Target, a DUF2249 domain-containing protein from Oxalobacteraceae: MRTSTPADDPLQWPATLLDVGGLEAPEPMVRILEALDTLPERGSLRVLIDREPHPLYRVLERYEFRHRTCPTGDGRYELLIWQVPLSSAA

Starting nanobody, numbered sequentially along the chain: QVQLQESGGGLVQPGGSLRLSCAASGRLSSNSTSSWFRQAPGKEREFVAVALGRRGITFYADSVQGRFTVSRDDAKNTVYLQMNSLKPEDTAVYYCAIEERDEGGDASTYWGQGTQVTVSA

Computed backbone of the complex, before any changes:
């Protein structure tokens, strides 16, 4: 049975903000991955970054993170990253 | 104060393999970040690979994806870089870097002195 509570909507989960704008490669990727390593269950990571981080997407897929990427209108990108809780796969 | 010592570099033919080791002088925390960088002559240092201790997340530069594997052995306080299918463009001095955070959240980054990898054409 599927729960219908807002807690199952990643857009409503608490988000940690990480601004990696202005950093030289590979620092944006390292900072994002460090934040994901400590991401709490039912938490999300909102990232501001200068370029769309195509290399990150294969890492996200490998570790079963989901994401949504949107341009911000000022030439930057905003990523929302979250993970399906591992306990639901029991 | 953590000191890092790389080893395992050397001369190898294209298509060959090498395993680099980075031994730490003290115990590494389980949540430390372990990275490998390399610097070829006349070029800036570039990222190669990173391993995060908590979830075991690894990430690689596009140029080495699928050929290199980073790993950790926490019992031996050692980080490894397995390098397969080596190419002449992989020739560089390879550096190990480890980032530790204290209880106050302050990060300290430790670097090794580097080990030379040469892939002959």
């Amino acid at each position: 049975m599927r729960t219908s509570t807002p807690a199952d909507d990643p857009l409503q989960w608490p988000a940690t903000l990480l601004d990696v704008g202005g950093l030289e490669a590979p620092e944006p990727m390292v900072r994002i991955l460090e934040a994901l390593d400590t991401l709490p269950e039912r938490g999300s990571l909102r990232v501001l970054i200068d370029r769309e981080p195509h290399p990150l997407y294969r890492v996200l897929e490998r570790y079963e993170f989901r994401h949504r990427t949107c341009p911000t209108g000022d030439g930057r990108y905003e990523l929302l990253i979250w993970q399906v809780p591992l306990s639901s796969a029991a | 104060q953590v000191q890092l010592q790389e080893s395992g570099g050397g001369l190898v033919q294209p298509g060959g393999s090498l395993r680099l080791s980075c031994a730490a002088s003290g115990r590494l925390s389980s949540n430390s970040t372990s990275s490998w960088f390399r610097q070829a002559p006349g070029k800036e240092r570039e990222f190669v690979a990173v391993a995060l201790g908590r979830r075991g997340i690894t990430f690689y530069a596009d140029s080495v994806q699928g050929r290199f594997t980073v790993s950790r052995d926490d019992a031996k306080n050692t980080v490894y870089l397995q390098m397969n299918s080596l190419k002449p463009e992989d020739t560089a001095v390879y550096y190990c870097a480890i980032e530790e955070r204290d209880e106050g959240g302050d990060a300290s980054t430790y670097w090794g002195q580097g080990t030379q990898v040469t892939v002959s054409a």

All structures and binding effects here are computed predictions that only experiments could confirm.

## Round 1

Q: Binder Ile57, in CDR2, rests against target Tyr63 and Phe65. What does p.Ile57Glu do?

A: Predicted affinity rises, and the variant becomes the incumbent. Glu57 sits near the like charge of target Asp37, which cannot explain the gain. The nanobody shifts, however, and the benefit may come from new framework contacts: its Phe37 meets target Val30, and its Glu44 pairs with target Arg51.

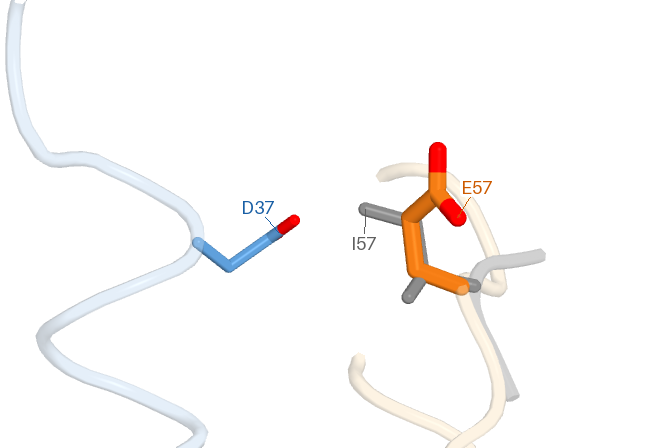
The substitution p.Ile57Glu beside target Asp37, with the old side chain gray, the new one orange and the target blue. The close-ups each come from a single predicted structure, whose polar contacts are dashed; some don't hold up in repeat predictions, and the text doesn't count them.

## Round 2

Q: Binder Ser35 grazes target Val30, binder Thr58 grazes target Tyr63, and binder Phe59 lies against target Leu33 and Tyr63. What follows from p.Ser35Met, p.Thr58Asn and p.Phe59Ala?

A: Computed binding goes down sharply, and no reliable pose emerges. Losing the Phe59 ring plausibly removes hydrophobic support, though the other substitutions may share the blame.

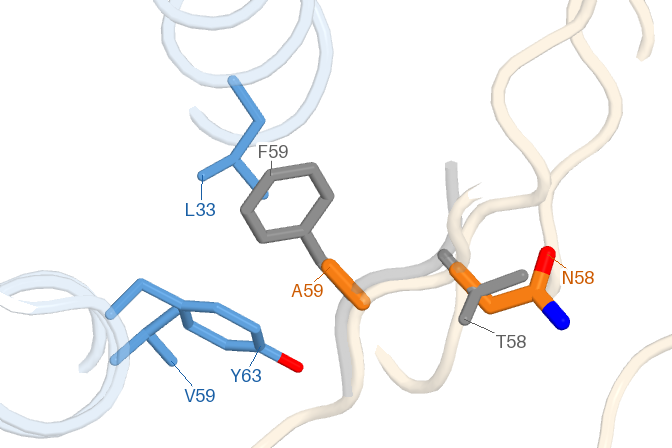
The substitutions p.Phe59Ala and p.Thr58Asn with target Leu33, Val59 and Tyr63.

## Round 3

Q: Binder Leu52, in CDR2, touches target Glu34 and Asp37. How does p.Leu52Glu fare?

A: It is predicted to be very harmful, leaving the binder's placement uncertain. A carboxylate here would probably be repelled by both acidic neighbors.

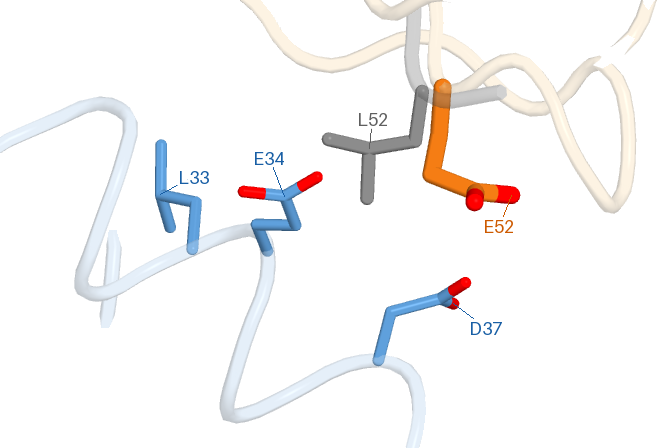
The substitution p.Leu52Glu with target Leu33, Glu34 and Asp37.

## Round 4

Q: Binder Gly53 has no lasting contact, and binder Glu57 is near target Asp37. In CDR3, Glu99 pairs with target Arg31 but lies close to target Glu34. What comes of p.Gly53Ala, p.Glu57Ile and p.Glu99Arg?

A: The variant is predicted to bind far more tightly and becomes the incumbent. In a shifted pose, the backbone of Ala53 hydrogen-bonds to target Asp37, and the restored Ile57 nestles against target Leu33, Leu36 and Tyr63. Arg99 forms salt bridges with target Glu27 and Glu34, despite nearby Arg31. Better charge matching probably contributes, but no substitution is isolated.

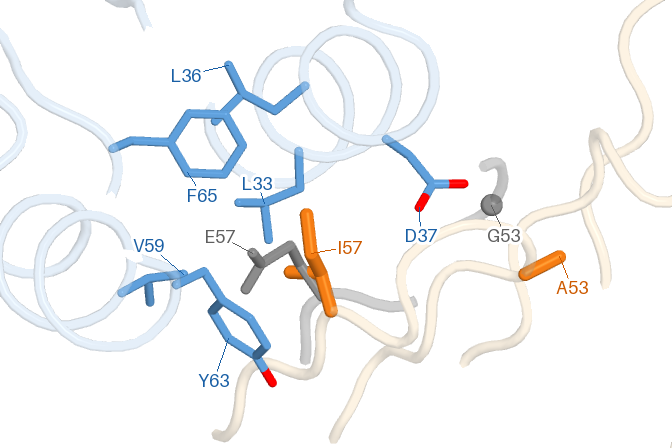
The substitutions p.Glu57Ile and p.Gly53Ala with target Leu33, Leu36, Asp37 and Tyr63.

## Round 5

Q: Binder Ser30, in CDR1, makes no steady contact with the target. Does p.Ser30Asp matter?

A: It is predicted to be harmless but no improvement, so the incumbent stays. Asp30 only brushes target Asp37, probably too peripherally for its charge to count.

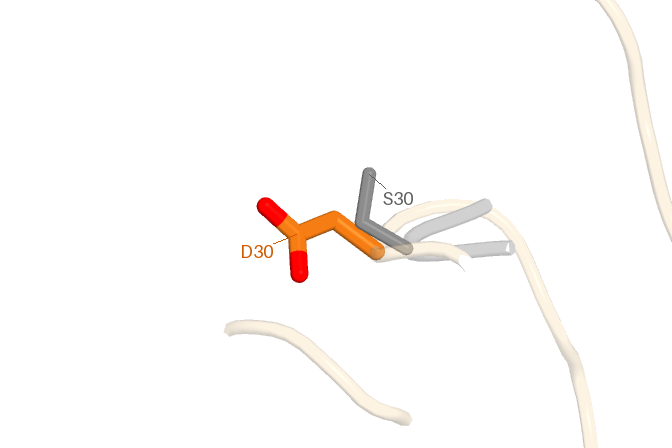
The substitution p.Ser30Asp, with no target residue near enough to draw.

## Round 6

Q: Binder Thr33 hydrogen-bonds to target Glu34, and binder Leu52 touches target Leu33, Glu34 and Asp37. Binder Arg55 hydrogen-bonds to target Gln83 and the backbone of Leu36, Asp37 and Leu39. What happens with p.Thr33Phe, p.Leu52Tyr and p.Arg55Asn?

A: Predicted affinity falls. The pose moves, with Phe33 covering target Val30, Leu33 and Glu34, and Tyr52 hydrogen-bonding to target Asp37. Asn55 merely leans on target Tyr63, so the loss of arginine's hydrogen bonds may outweigh these additions.

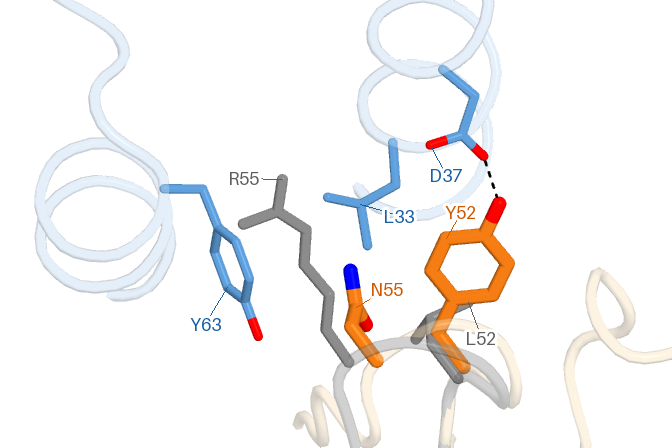
The substitutions p.Arg55Asn and p.Leu52Tyr with target Leu33, Asp37 and Tyr63.

## Round 7

Q: Binder Thr33 hydrogen-bonds to target Glu34, binder Arg99 bridges target Glu27 and Glu34, and binder Arg101 skims target Thr38. What is the effect of p.Thr33Ile, p.Arg99Glu and p.Arg101Pro?

A: The set is expected to hurt badly. Ile33 touches target Glu34 without a hydrogen bond, Pro101 makes no lasting contact, and Glu99 faces that same acid with a like charge. The charge reversal is a likely cause, though proline could also distort CDR3.

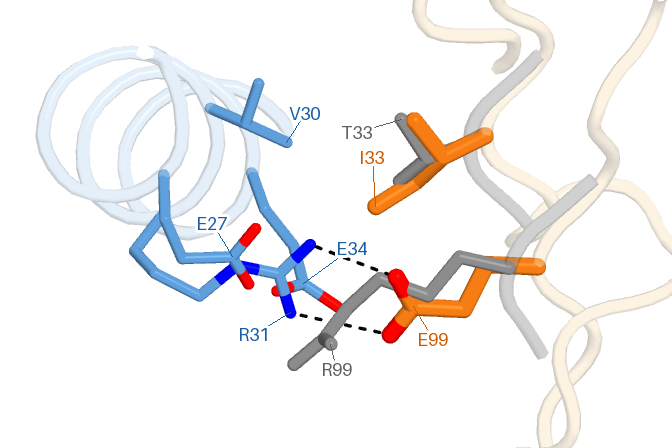
The substitutions p.Arg99Glu and p.Thr33Ile with target Glu27, Arg31 and Glu34.

## Round 8

Q: Binder Leu52 lies against target Leu33, Glu34 and Asp37, binder Arg55 bonds to the target backbone and Gln83, and the backbone of binder Gly56 bonds to target Tyr63. How do p.Leu52Phe, p.Arg55Asn and p.Gly56Asp fare?

A: Much weaker binding is predicted, with no dependable pose. Removing both the arginine and a flexible glycine may undo the fit of CDR2.

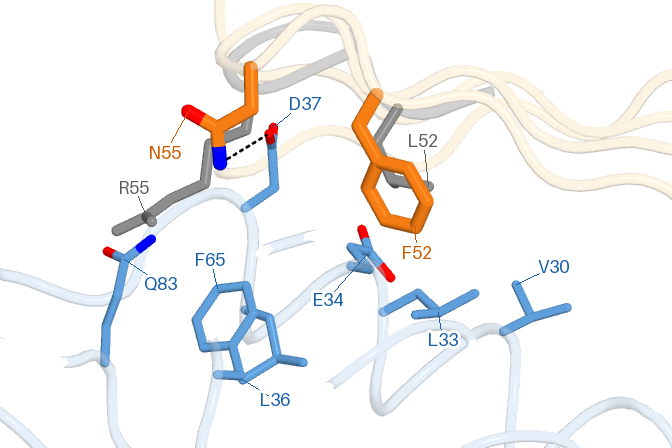
The substitutions p.Arg55Asn and p.Leu52Phe with target Leu33, Leu36, Asp37 and Gln83.

## Round 9

Q: Binder Thr109, in CDR3, has no regular partner on the target. What does p.Thr109Tyr change?

A: Computed binding holds about level, and the substitution is not kept. Tyr109 reaches target Glu27 with a hydrogen bond, which may gain little over bonding to water.

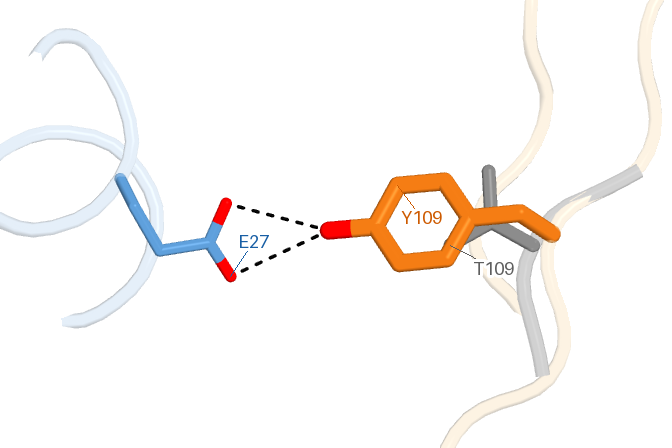
The substitution p.Thr109Tyr with target Glu27.

## Round 10

Q: Binder Leu52 touches target Leu33, Glu34 and Asp37. Binder Ile57 meets target Leu33, Leu36 and Tyr63, while binder Phe59 covers target Met29, Leu33, Pro55 and Val59. What follows from p.Leu52Arg, p.Ile57Phe and p.Phe59Tyr?

A: Predicted affinity falls steeply. Arg52 gains a salt bridge to target Asp37, but Phe57 loses target Leu33, and Tyr59 keeps only target Met29 and Val59. Binder Thr33 also lets go of target Glu34. The larger side chains may fit this surface poorly.

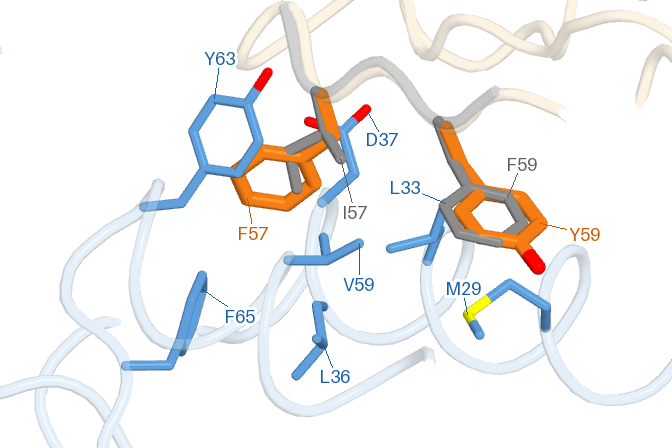
The substitutions p.Ile57Phe and p.Phe59Tyr with target Met29, Leu33, Val59 and Tyr63.

## Round 11

Q: The backbone of binder Ala53 bonds to target Asp37, binder Arg55 bonds to the target backbone and Gln83, and binder Ile57 contacts target Leu33, Leu36 and Tyr63. What do p.Ala53Thr, p.Arg55Leu and p.Ile57Val do?

A: Computed binding goes down a long way, and the complex cannot be modelled with confidence. Leucine lacks arginine's side-chain hydrogen-bond donors and valine offers less surface than isoleucine, so either could contribute.

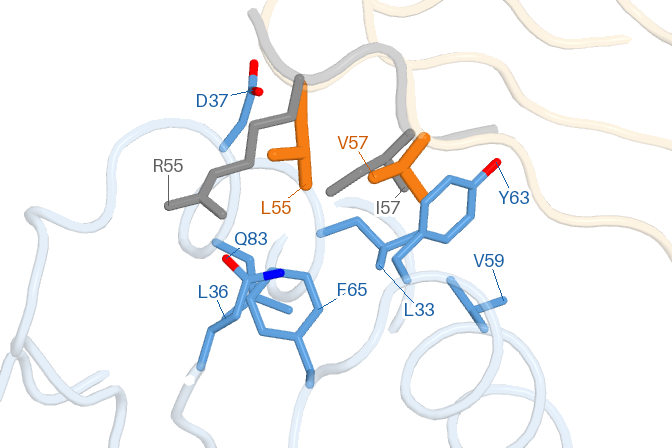
The substitutions p.Arg55Leu and p.Ile57Val with target Leu33, Leu36, Tyr63 and Gln83.

## Round 12

Q: Binder Arg55 bonds to the target backbone and Gln83, while binder Gly56 and Thr58 hydrogen-bond to target Tyr63. What is the result of p.Arg55Gly, p.Gly56Arg and p.Thr58Asn?

A: This combination is predicted to be very harmful and yields no trustworthy pose. An arginine one position along apparently cannot stand in for Arg55, at least with Thr58 also changed.

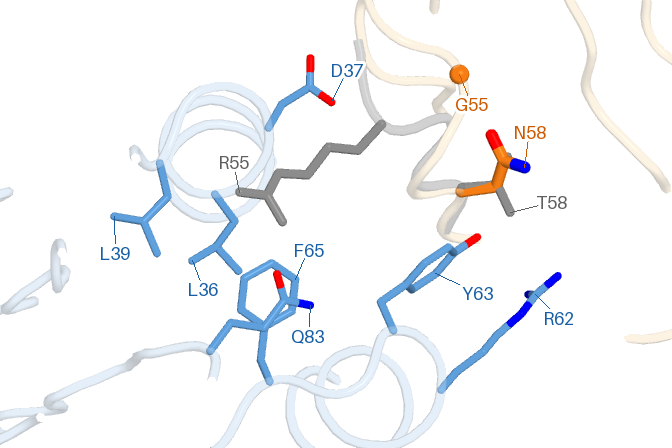
The substitutions p.Arg55Gly and p.Thr58Asn with target Leu36, Asp37, Leu39 and Tyr63.

## Round 13

Q: Binder Leu52 touches target Leu33, Glu34 and Asp37, binder Arg55 bonds to the target backbone and Gln83, and binder Gly56 bonds to target Tyr63. What comes of p.Leu52Tyr, p.Arg55Tyr and p.Gly56Ile?

A: The variant is predicted to bind much more weakly. Both tyrosines hydrogen-bond to target Asp37, but the pose shifts and Ile56 only skims target Arg62 and Tyr63. The new bonds seem a poor trade for those of Arg55 and Gly56.

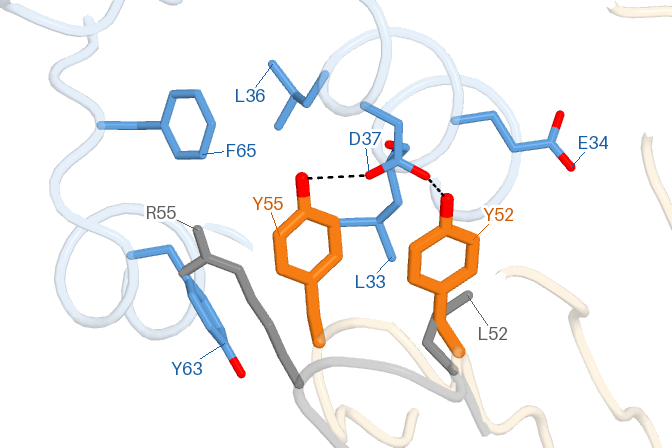
The substitutions p.Arg55Tyr and p.Leu52Tyr with target Leu33, Asp37 and Tyr63.

## Round 14

Q: Binder Arg99 pairs with target Glu27 and Glu34 while lying against target Arg31. How does p.Arg99His fare?

A: Predicted affinity falls sharply. His99 touches only target Val30, and as the binder shifts, its Arg55 loses some hydrogen bonds. Shorter and mostly uncharged, histidine probably cannot span the two glutamates. This lone substitution gives the clearest evidence for arginine here.

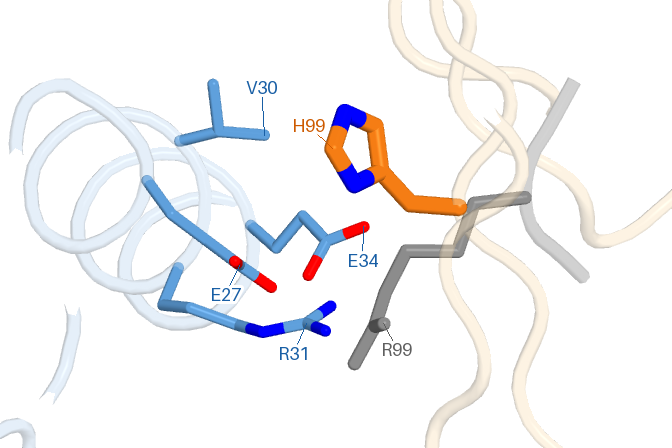
The substitution p.Arg99His with target Glu27, Val30, Arg31 and Glu34.

## Round 15

Q: Binder Asn31 grazes target Thr38, binder Arg55 bonds to the target backbone and Gln83, and binder Ile57 meets target Leu33, Leu36 and Tyr63. What happens with p.Asn31Tyr, p.Arg55Phe and p.Ile57Arg?

A: Computed binding goes down. In the altered pose, neither Tyr31 nor Phe55 holds a contact. Arg57 forms a salt bridge with target Asp37, which evidently does not make up for the lost hydrogen bonds and hydrophobic packing.

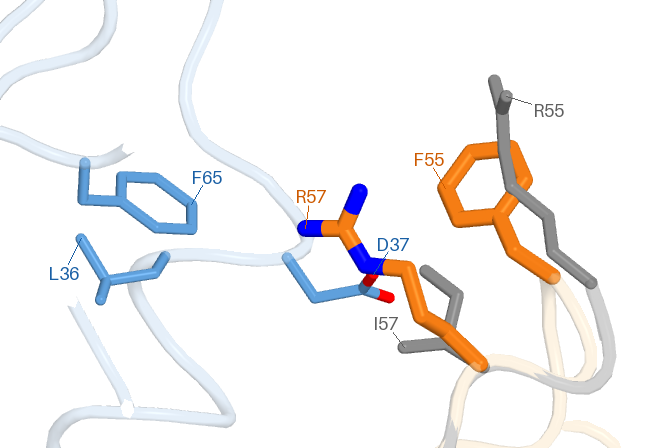
The substitutions p.Ile57Arg and p.Arg55Phe with target Leu36, Asp37 and Phe65.

## Round 16

Q: Binder Thr33 bonds to target Glu34, binder Ile57 sits against target Leu33, Leu36 and Tyr63, and binder Arg99 bridges target Glu27 and Glu34. What do p.Thr33Ser, p.Ile57Leu and p.Arg99Trp do?

A: They are expected to hurt greatly. The binder repositions, with Ser33 bonding to target Asp37 and Leu57 just brushing target Phe65. Trp99 covers target Val30, Leu33 and Glu34 but cannot form salt bridges, a likely part of the loss.

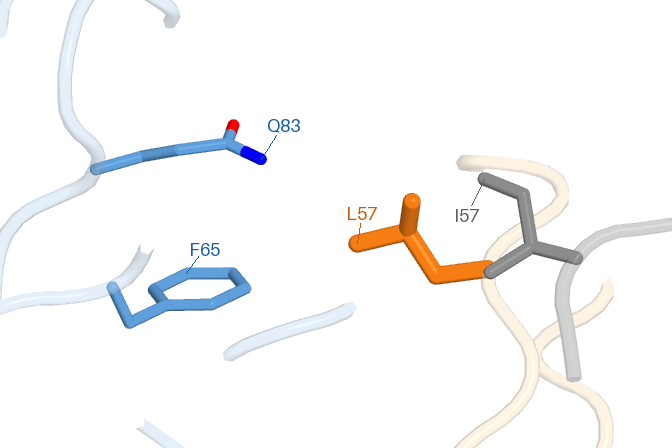
The substitution p.Ile57Leu with target Phe65 and Gln83.

## Round 17

Q: Binder Thr33 bonds to target Glu34, binder Leu52 touches target Leu33, Glu34 and Asp37, and binder Thr109 has no steady partner. What follows from p.Thr33Val, p.Leu52Thr and p.Thr109Tyr?

A: The variant is predicted to bind more tightly and becomes the incumbent. Val33 stays against target Glu34, Thr52 keeps target Leu33 while hydrogen-bonding to Asp37, and Tyr109 bonds to and rests on target Glu27. Since p.Thr109Tyr alone made little difference, the gain probably involves the other substitutions, perhaps the compact, polar Thr52.

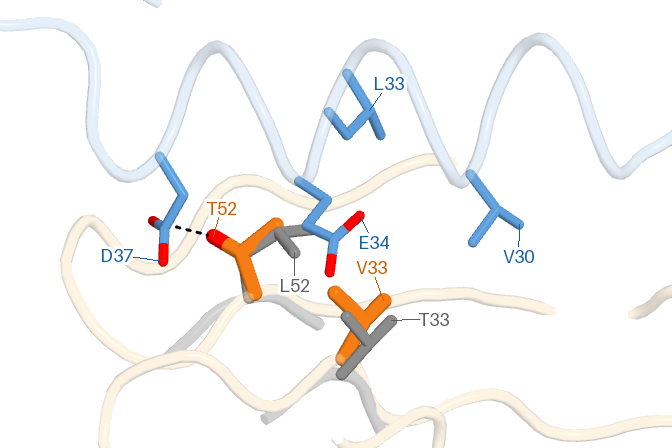
The substitutions p.Leu52Thr and p.Thr33Val with target Leu33, Glu34 and Asp37.

## What the target wants

The best design overall comes from round 17 and is predicted to bind far more tightly than the start. It carries p.Thr33Val, p.Leu52Thr, p.Gly53Ala, p.Glu99Arg and p.Thr109Tyr.

Final sequence: QVQLQESGGGLVQPGGSLRLSCAASGRLSSNSVSSWFRQAPGKEREFVAVATARRGITFYADSVQGRFTVSRDDAKNTVYLQMNSLKPEDTAVYYCAIRERDEGGDASYYWGQGTQVTVSA

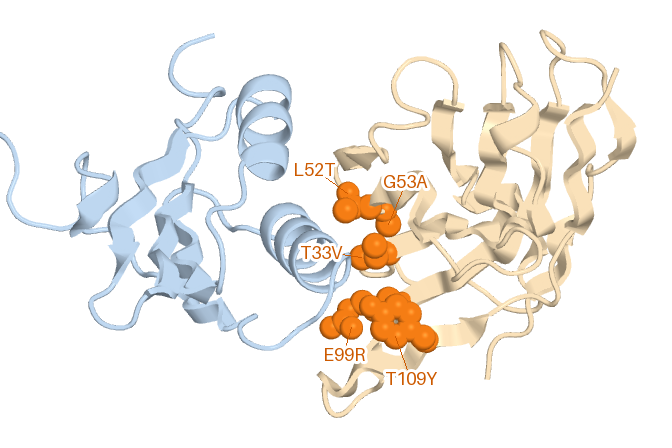
The final complex, with the target pale blue, the binder pale orange and the side chains that differ from the start as orange spheres.

The predictions favor a binder that complements the target's acidic helix. Binder Arg99 pairs with target Glu27 and Glu34, joined by binder Arg101 at Glu34 and Tyr109 at Glu27. Target Asp37 hydrogen-bonds with binder Thr52 and the backbone of binder residues 53 to 55. Binder Arg55 also reaches the target backbone and Gln83, and every variant lacking it fares worse, though it is never changed alone.

Alongside, the favored design offers hydrophobic side chains: Ile57 for target Leu33, Leu36, Tyr63 and Phe65, and Phe59 for target Met29, Pro55 and Val59. Glutamate at 57 is helpful only in an earlier, shifted pose. Binder Gly56 and Thr58 hydrogen-bond to target Tyr63. In the framework, Phe37 and Phe47 meet target Pro26, and Asp62 pairs with target Arg58.

The predictions argue against glutamate at binder position 52, against replacing Arg55 or Arg99 and, less directly, against crowding CDR2 with bulky side chains, even ones that add a hydrogen bond or salt bridge.